The starting design is a 63-residue minibinder set against a bacterial short-chain dehydrogenase. All structures and binding outcomes here are computed predictions; none comes from an experiment.

Target: MNGRLAGKVAIVTGGTRGIGRAIAERFLAEGAQVVVAGRSEADLPWVGGNPLFCRTDVAKAEDVQALVDFTLERCGRLDVLVNSAGVQLEKPIGETSEAEWDWLMGINLKGVFLCAKAALAPMTQAGGGVILNIGSYDGFAADPDLAAYCASKGGVHALSKAIAVDYGAVGIRCNAICPGWIRTEMMDAYLKSQADPAAAEQAVIAQHPVGRLGQPQDIANLATWLASDEASFASGQLFVLDGGLTAHAPYVQGRTQ

Starting design: MTIDELYEKYSPKLKSPRYREQLRFFLEYIGGDGDEDELAKEIDFFANMVNDSEDKTFVHFEF

Co-folded model of the target and the binder:
């Protein structure tokens, strides 16, 4: 097996759809064994191989423990943890209830903490490991009406640095990937919900200097490099992959053709 | 219960039909295999979350 992740065992939370699924498929194609964790399976054929599935609510410590135990039982080790499970709530902060806040924070931040915590012993036993956290540009540049989401992703970014600092000596690297706008099925639904979907799409594309939205595969490419031994000096960093979205000044006119 | 059966049962709880596709995404996210009472609580939580906001709420699952 000549893949970039040959011999590695990976957990991908939120791996049944979207970004997490693209990461899982690319890891399989690169020779990894993959355990996908999520609330439910998707009824879609896998590309690049077949992962194992473990039904998991990342906000529940018992589910996270069962996920790690399942991985060790079936695969014998844990080398890579990808925390991609997440939710976003677009709602004014004045209308966001404590229950909604706790729900989002429980998945986006507590879930990352629980999974990282559970991964430490098996990664140390394997001689090291890689933790990849899917953050967001919203963790350092806020979109309107995303206060709880922004807070959760800012927390993920800080936690990524803290883990890298504290566990580097035992061979664990930890980084965050901060995507821009990524075209997923839910992003398509969001755009369709706008008063003028074509105009909304063009407005968002215009904010990305590369002239397009990201695809889940764009994120999977970076995740694969960060998980590989080629990235052995990458730790404690926020890897912004946003097509230039956050690089320009706030007032940007779209490209006209 | 299947996702379609859950959708038909719970879509009437939505004040605005604009949230119907979001309900389907939520149901796909949680699945239909759990305890019926716990599923009802989760679905009621979702419905309440979108029903409490004037046309500005959007929810994404498993990015």
């Amino acid at each position: 097996m000549n893949g970039r992740l040959a011999g590695k065992v990976a957990i991908v939370t939120g791996g049944t759809r979207g970004i997490g699924r693209a990461i899982a498929e690319r890891f399989l194609a690169e020779g990894a064994q993959v355990v996908v964790a999520g609330r439910s399976e998707a009824d879609l054929p896998w590309v690049g191989g077949n992962p194992l599935f473990c039904r998991t609510d990342v906000a529940k410590a018992e589910d996270v423990q069962a996920l790690v135990d399942f991985t060790l039982e079936r695969c014998g080790r844990l080398d890579v943890l990808v925390n991609s499970a997440g939710v976003q709530l677009e709602k004014p902060i004045g209308e966001t209830s404590e229950a909604e806040w706790d729900w989002l924070m429980g998945i986006n931040l507590k879930g990352v903490f629980l999974c990282a915590k559970a991964a430490l012993a098996p990664m140390t036993q394997a001689g090291g490991g890689v933790i990849l956290n899917i953050g967001s540009y919203d963790g350092f540049a806020a979109d309107p009406d995303l206060a709880a989401y922004c807070a959760s992703k800012g927390g993920v970014h800080a936690l990524s640095k803290a883990i890298a600092v504290d566990y580097g000596a035992v061979g664990i690297r930890c980084n965050a990937i901060c995507p821009g706008w990524i075209r997923t099925e839910m992003m398509d639904a969001y755009l369709k919900s706008q008063a003028d979907p074509a105009a909304a799409e063009q407005a968002v594309i215009a904010q990305h200097p590369v002239g397009r939205l990201g695809q889940p595969q764009d994120i999977a490419n970076l995740a694969t490099w960060l998980a590989s031994d080629e990235a052995s000096f990458a730790s404690g960093q926020l890897f912004v992959l946003d097509g230039g979205l956050t690089a320009h000044a706030p007032y940007v006119q779209g490209r006209t053709q | 219960m299947t996702i379609d059966e859950l959708y038909e049962k719970y879509s009437p709880k939505l004040k605005s039909p604009r949230y119907r596709e979001q309900l389907r995404f939520f149901l796909e996210y949680i699945g239909g295999d759990g305890d019926e009472d716990e599923l009802a609580k989760e679905i009621d939580f979702f419905a309440n979350m979108v029903n409490d906001s004037e046309d500005k709420t959007f929810v994404h699952f498993e990015f």

The binder lays a short strand along a target strand, its Phe58 and His60 pairing backbones with target Glu90 and Gln88. Binder Phe45, Met49, Val59 and Phe61 gather around target Trp103, while binder Phe25 rests on the target helix bearing Met186. Binder Tyr29, Ile30 and Glu42 meet target Arg39, and the binder's tail, Glu62 and Phe63, lies beside target Gly86.

## Mutant 1

Logged Glu42→His. Predicted affinity for the target: much worse than the starting design's. On the binder's third helix, glutamate forms a salt bridge with target Arg39. Histidine, usually neutral, offers only a hydrogen bond, and binder Tyr29 loses its backbone hydrogen bond to target Ser40. A negative charge probably suits this arginine better.

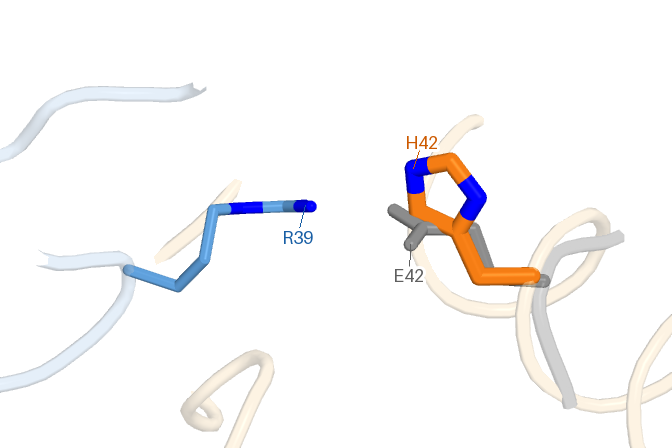
Glu42→His beside target Arg39, with the old side chain gray, the new one orange and the target blue. Dashes in these pictures mark polar contacts in a single prediction; the text goes by what most predictions agree on, which may be fewer bonds.

## Mutant 2

With Val59→Asn, the binder appears in the prediction to bind far less tightly. This strand valine lies against target Trp103, and the mutant has no reliable placement. A polar amide is probably costly to bury against the tryptophan ring, and asparagine also favors strands less than valine does.

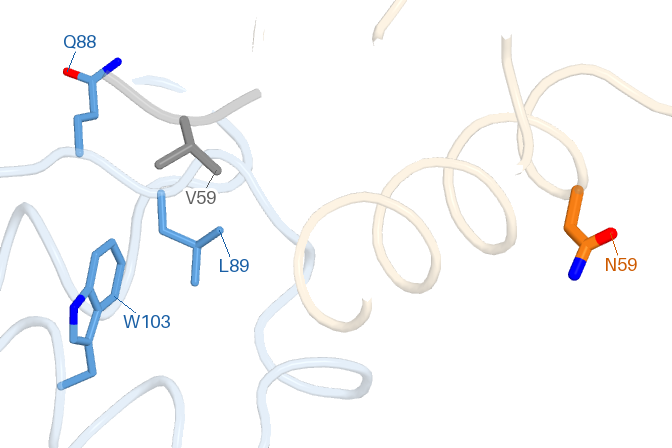
Val59→Asn laid onto the earlier pose, near target Gln88, Leu89 and Trp103.

## Mutant 3

With Phe25→Met + Phe45→Met + Lys56→Asp + Phe63→Tyr, the modelled binder holds the target much less firmly. Binder Phe25 and Phe45 had covered the target helices around Met186 and Trp103, Phe63 had met target Tyr149, and Lys56 had only grazed target Glu90. No dependable complex emerges. Trading flat rings for flexible methionines may loosen the packing, but no single change can be blamed.

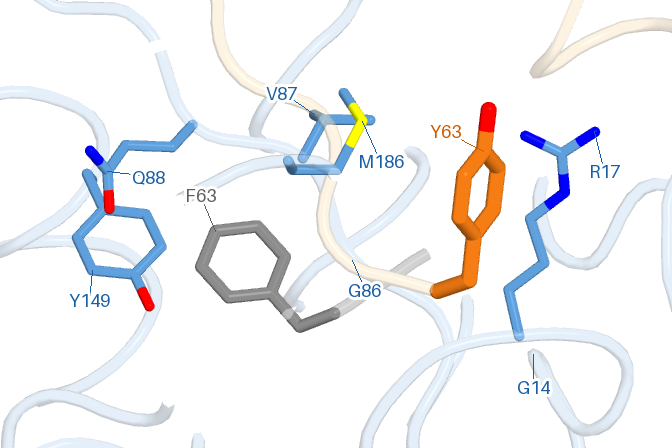
Phe63→Tyr among target Gly86, Val87, Gln88 and Tyr149.

## Mutant 4

Should the binder carry Phe25→Tyr + Tyr29→Phe + Gly31→Ala + Phe61→Tyr, its affinity is expected to fall sharply. Binder Phe25 and Phe61 both touch target Met186, so added hydroxyls might end up buried without partners. Binder Tyr29, on target Arg39, loses its hydroxyl, and the nearby loop loses a flexible glycine. The mutant's position is too uncertain to separate these possibilities.

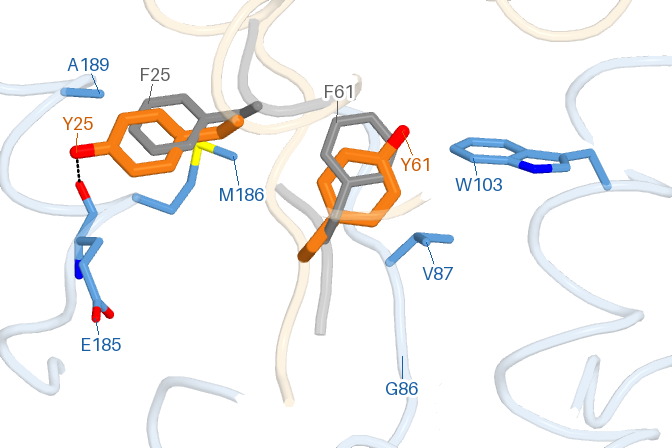
Phe61→Tyr + Phe25→Tyr with target Trp103, Glu185, Met186 and Ala189.

## Mutant 5

With Ile30→Tyr + Glu42→Pro + Glu62→Phe + Phe63→Ile, the predicted affinity falls steeply. The binder gives up the glutamates that pair with target Arg39 and Arg17, and alters the side chains resting on target Arg39 and Tyr149. Proline may also distort its third helix. The new contacts cannot be read reliably.

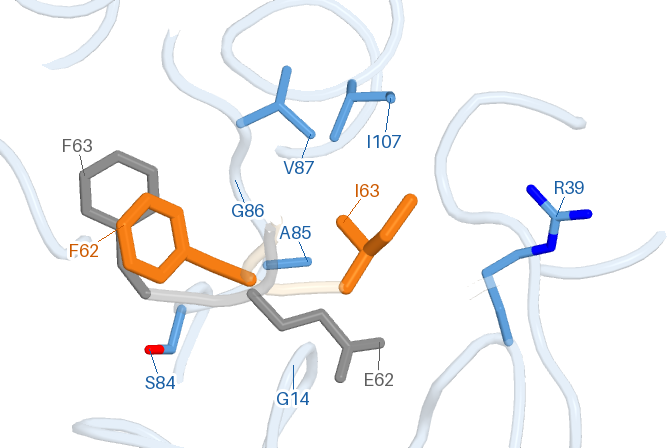
Phe63→Ile + Glu62→Phe laid onto the earlier pose, near target Gly14, Arg39 and Gly86.

## Mutant 6

Logged Glu62→Asp. Predicted affinity for the target: improved. The shorter tail residue loses the salt bridge to target Arg17 but keeps its backbone pairing with target Gly86, adds a hydrogen bond to that glycine's backbone, and settles against target Gly14. Binder Phe63 shifts toward target Val87 and Gln88. A close fit against these glycine loops seems worth more than the salt bridge. Asp62 is carried forward in the best design so far.

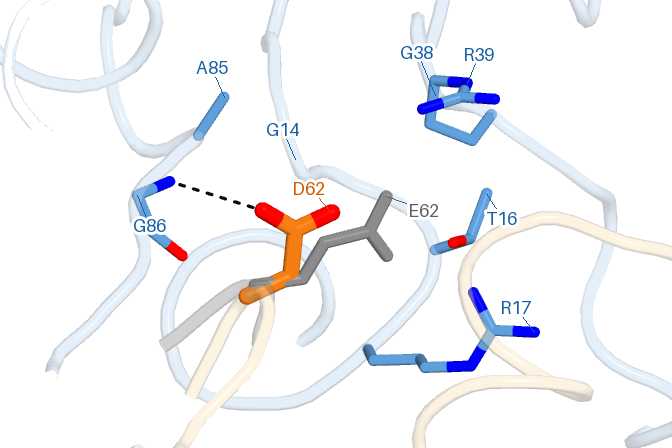
Glu62→Asp with target Gly14, Arg17 and Gly86.

## Mutant 7

With Glu21→Pro + Ile30→Met + Phe58→Met + Phe61→Trp, the modelled binder appears to bind much less tightly than the best design so far. On the binder's strand, Phe58 had covered target Ala189 and Tyr190, and Phe61 had fitted against target Trp103 and Met186. Losing one ring, enlarging the other or putting proline in the second helix could each hurt; there is no trustworthy structure to tell which.

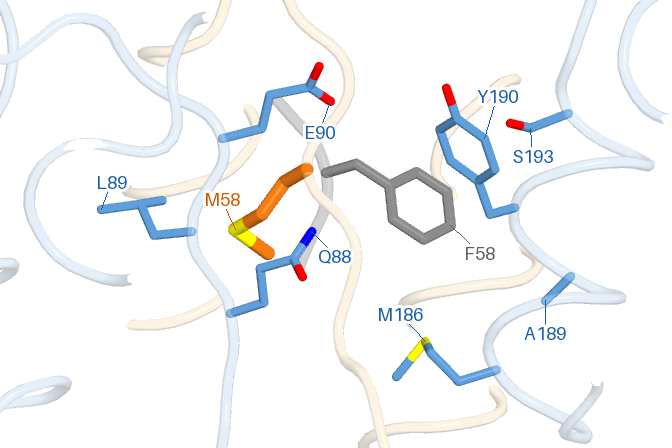
Phe58→Met near target Glu90, Ala189 and Tyr190.

## Mutant 8

With Tyr29→Met, the binder is predicted to hold the target far less firmly. This second-helix position keeps its backbone hydrogen bond to target Ser40, but its side chain leaves target Arg39 for Met186. Binder Asp62 also loses its contact with target Gly14 and its added bond to Gly86. An aromatic ring probably suits arginine's flat, charged end better than methionine does.

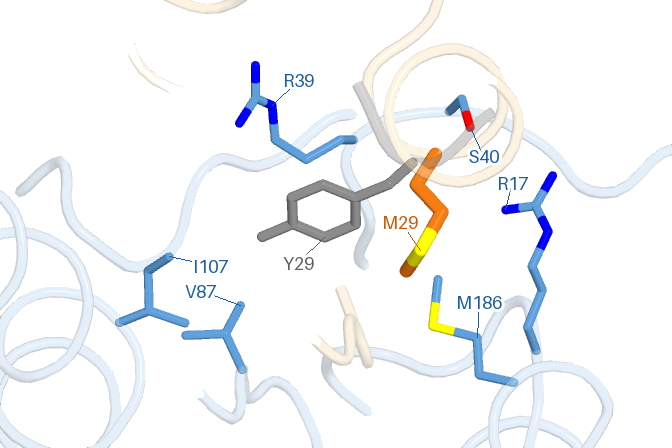
Tyr29→Met with target Arg39, Ser40 and Met186.

## Mutant 9

Should the binder carry Glu21→Leu + Thr57→Asn + Asp62→Ser + Phe63→Trp, its computed affinity will drop a long way. Binder Leu21 and Asn57 gain packing on target Ala189 and Lys91. In the tail, however, Ser62 keeps only the backbone pairing with target Gly86, and Trp63 abandons target Val87, Gln88 and Tyr149 for Arg17. The tail's losses plausibly outweigh the gains.

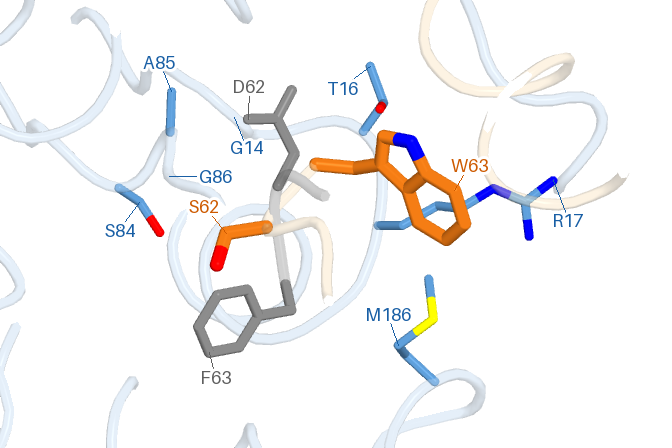
Phe63→Trp + Asp62→Ser near target Gly14, Arg17 and Gly86, with the old binder laid onto the new pose.

## Mutant 10

With Ile30→Trp + Gly31→Ser + Met49→Ile + Asp62→Met, the modelled affinity falls heavily. Binder Met49 had reached from the third helix to target Leu89, Glu100 and Trp103, a span that isoleucine may not cover. The binder also loses Asp62's carboxylate and gains bulk beside target Arg39. With no convincing arrangement for the mutant, the cause stays open.

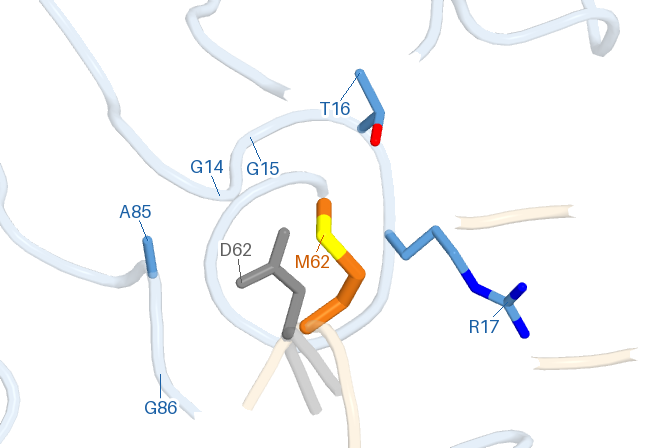
Asp62→Met beside target Gly14, Arg17 and Gly86.

## Mutant 11

Logged Asp62→Tyr. Predicted affinity for the target: worsened. Tyrosine leaves target Gly14 to lie on Gly86, Val87, Gln88 and Tyr149, hydrogen bonding to Gln88. Binder Phe63 moves off target Val87 and Gln88 toward Arg17, and binder Asp33 loses its salt bridge to target Arg55. The new ring seems to compete with its neighbor for the same space.

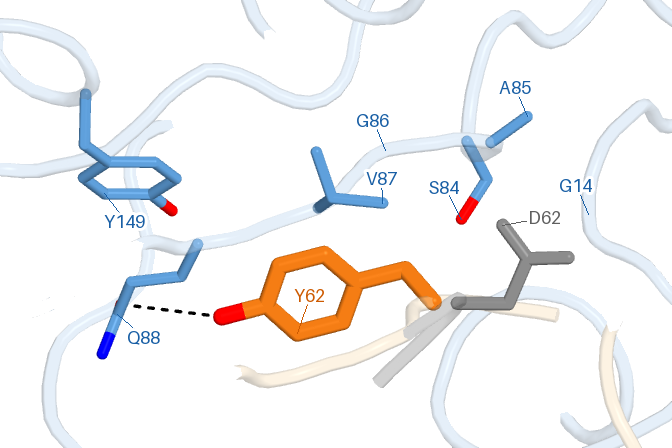
Asp62→Tyr with target Gly86, Val87, Gln88 and Tyr149.

## Mutant 12

With Tyr19→Ser + Gly32→Ser + His60→Ile + Phe63→Tyr, the binder appears in the prediction to bind more tightly. Binder Tyr63 trades packing on target Val87 and Gln88 for Ile19 and Gly86, stays on target Tyr149, and gains hydrogen bonds to Tyr149 and Lys153, natural partners for a hydroxyl. Binder Ile60, a good strand former, keeps the pairing with target Gln88 and the contact with Met186. Neither serine touches the target consistently. The hydroxyl is a plausible contributor, though it is not isolated here and did not rescue mutant 3. All four changes join Asp62 in the best design so far.

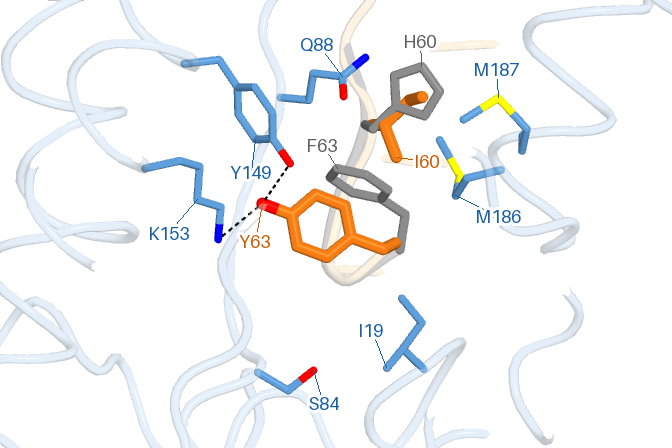
Phe63→Tyr + His60→Ile with target Gln88, Tyr149, Lys153 and Met186.

## Mutant 13

With Tyr29→Gln + Thr57→His + Phe58→Ser + Ile60→Phe, the modelled binder holds the target far less firmly than the best design so far. The strand stays paired, and binder His57 and Ser58 add contacts around target Glu90. But binder Gln29 leaves target Arg39, Ser58 no longer covers target Ala189, and Tyr63 stops packing against target Tyr149. New polar contacts apparently cannot replace the lost aromatic packing.

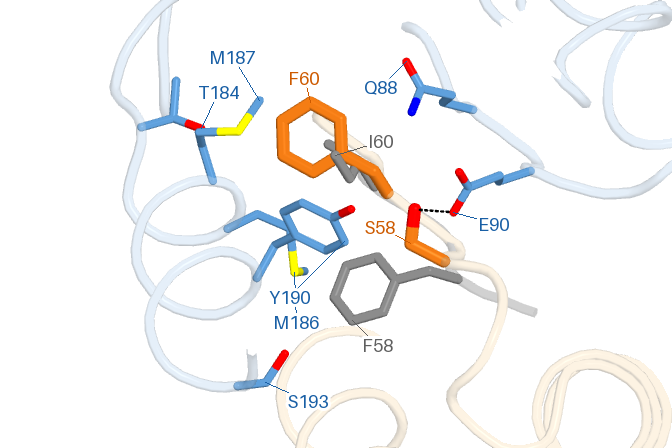
Ile60→Phe + Phe58→Ser with target Gln88, Glu90, Met186 and Tyr190.

## Mutant 14

Should the binder carry Thr57→Ile + Phe58→Met + Val59→Ala + Asp62→Glu, its affinity is predicted to fall greatly. Binder Met58 loses the backbone pairing with target Glu90, and Ala59 falls short of target Trp103. Binder Ile57 picks up target Leu89 and Glu62 bonds to target Thr16, but a loosened strand probably outweighs both.

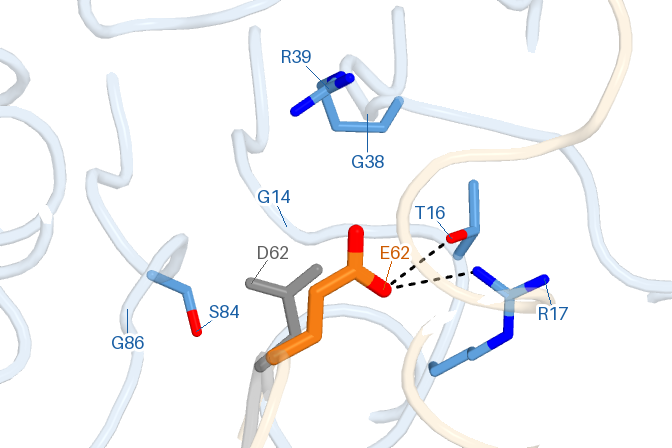
Asp62→Glu near target Gly14, Thr16 and Gly86.

## Mutant 15

With Phe25→Ile + Thr57→Val + Phe58→Ile + Asp62→Glu, the computed affinity falls. Binder Ile25 retains only target Met186, and Ile58 stays paired but loses target Ala189 and Tyr190. Binder Glu62 now forms a salt bridge with target Lys153 and lies on Tyr149, where binder Tyr63 loses its packing. Thinner coverage of the target helix and competition within the tail may both contribute.

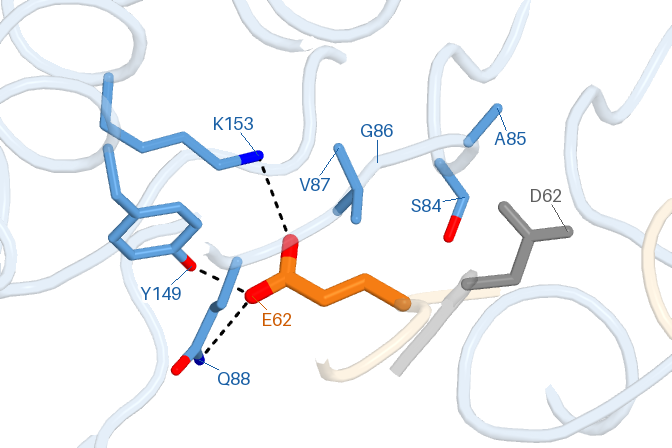
Asp62→Glu with target Gln88, Tyr149 and Lys153.

## Mutant 16

Logged Arg18→Glu. Predicted affinity for the target: worsened. From the binder's second helix, arginine touches and hydrogen bonds to target Ser193, whereas glutamate finds no lasting partner. A new hydrogen bond between binder Ser53 and target Glu95 does not compensate. Arginine's length and ability to donate hydrogen bonds probably matter here.

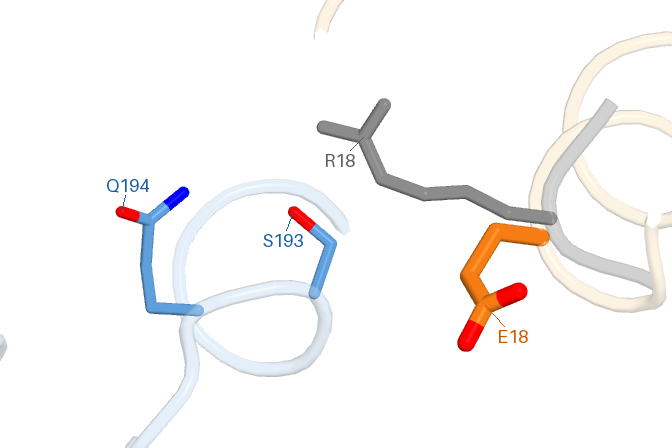
Arg18→Glu beside target Ser193 and Gln194.

## Mutant 17

With Gly34→Ser + Phe45→Tyr + Ile60→Leu + Phe61→Tyr, the modelled binder appears to bind far less tightly. Both new tyrosines remain on target Trp103, with Tyr45 trading contact with target Glu100 for a hydrogen bond to the Ala99 backbone. Binder Leu60 keeps isoleucine's partners. These modest shifts do not explain so large a drop, though burying hydroxyls may carry a cost.

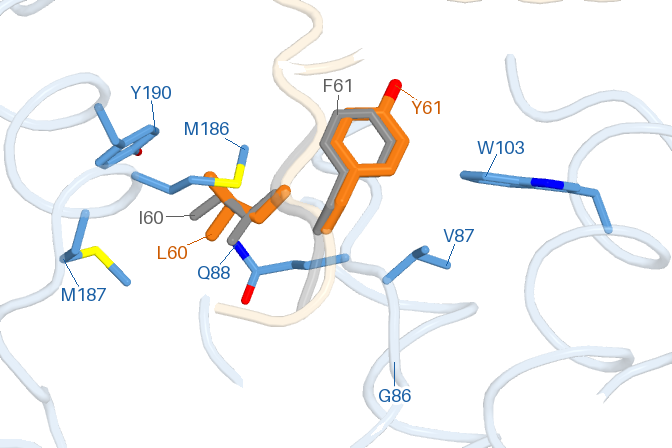
Ile60→Leu + Phe61→Tyr with target Val87, Gln88, Trp103 and Met186.

## The resulting design

The best design overall is mutant 12, carrying Tyr19→Ser + Gly32→Ser + His60→Ile + Glu62→Asp + Phe63→Tyr. It is predicted to bind far better than the starting design, with a confidently modelled interface.

Final design: MTIDELYEKYSPKLKSPRSREQLRFFLEYIGSDGDEDELAKEIDFFANMVNDSEDKTFVIFDY

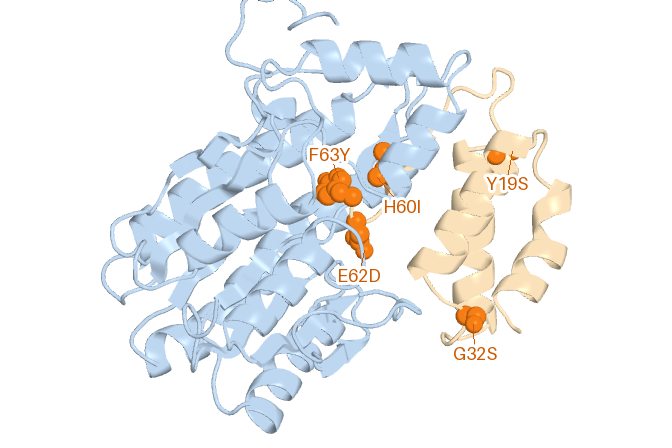
The whole final complex, with the target pale blue, the binder pale orange and the changed side chains as orange spheres.

## What this target wants

The predictions favor a binder strand paired with target Gln88 and Glu90 and lined with nonpolar side chains: Phe58, Val59, Ile60 and Phe61. Together with binder Phe25, Phe45 and Met49, these cover the target helices around Trp103 and Met186. Target Arg39 is best served by an acid at binder position 42 and an aromatic ring at 29, and target Ser193 by binder Arg18. In the binder's tail, the favored combination is a short Asp62 against target Gly14 and Gly86, followed by Tyr63 reaching target Tyr149 and Lys153.

Predictions for single binder changes argue against asparagine at 59, histidine at 42, methionine at 29, an acid at 18 and longer side chains at 62. Combined changes suggest, less certainly, avoiding smaller residues at 25 and 58, hydroxyls at 45 and 61, and prolines in the helices. Extra contacts alone do not ensure better predicted binding, especially when they displace a well-seated neighbor.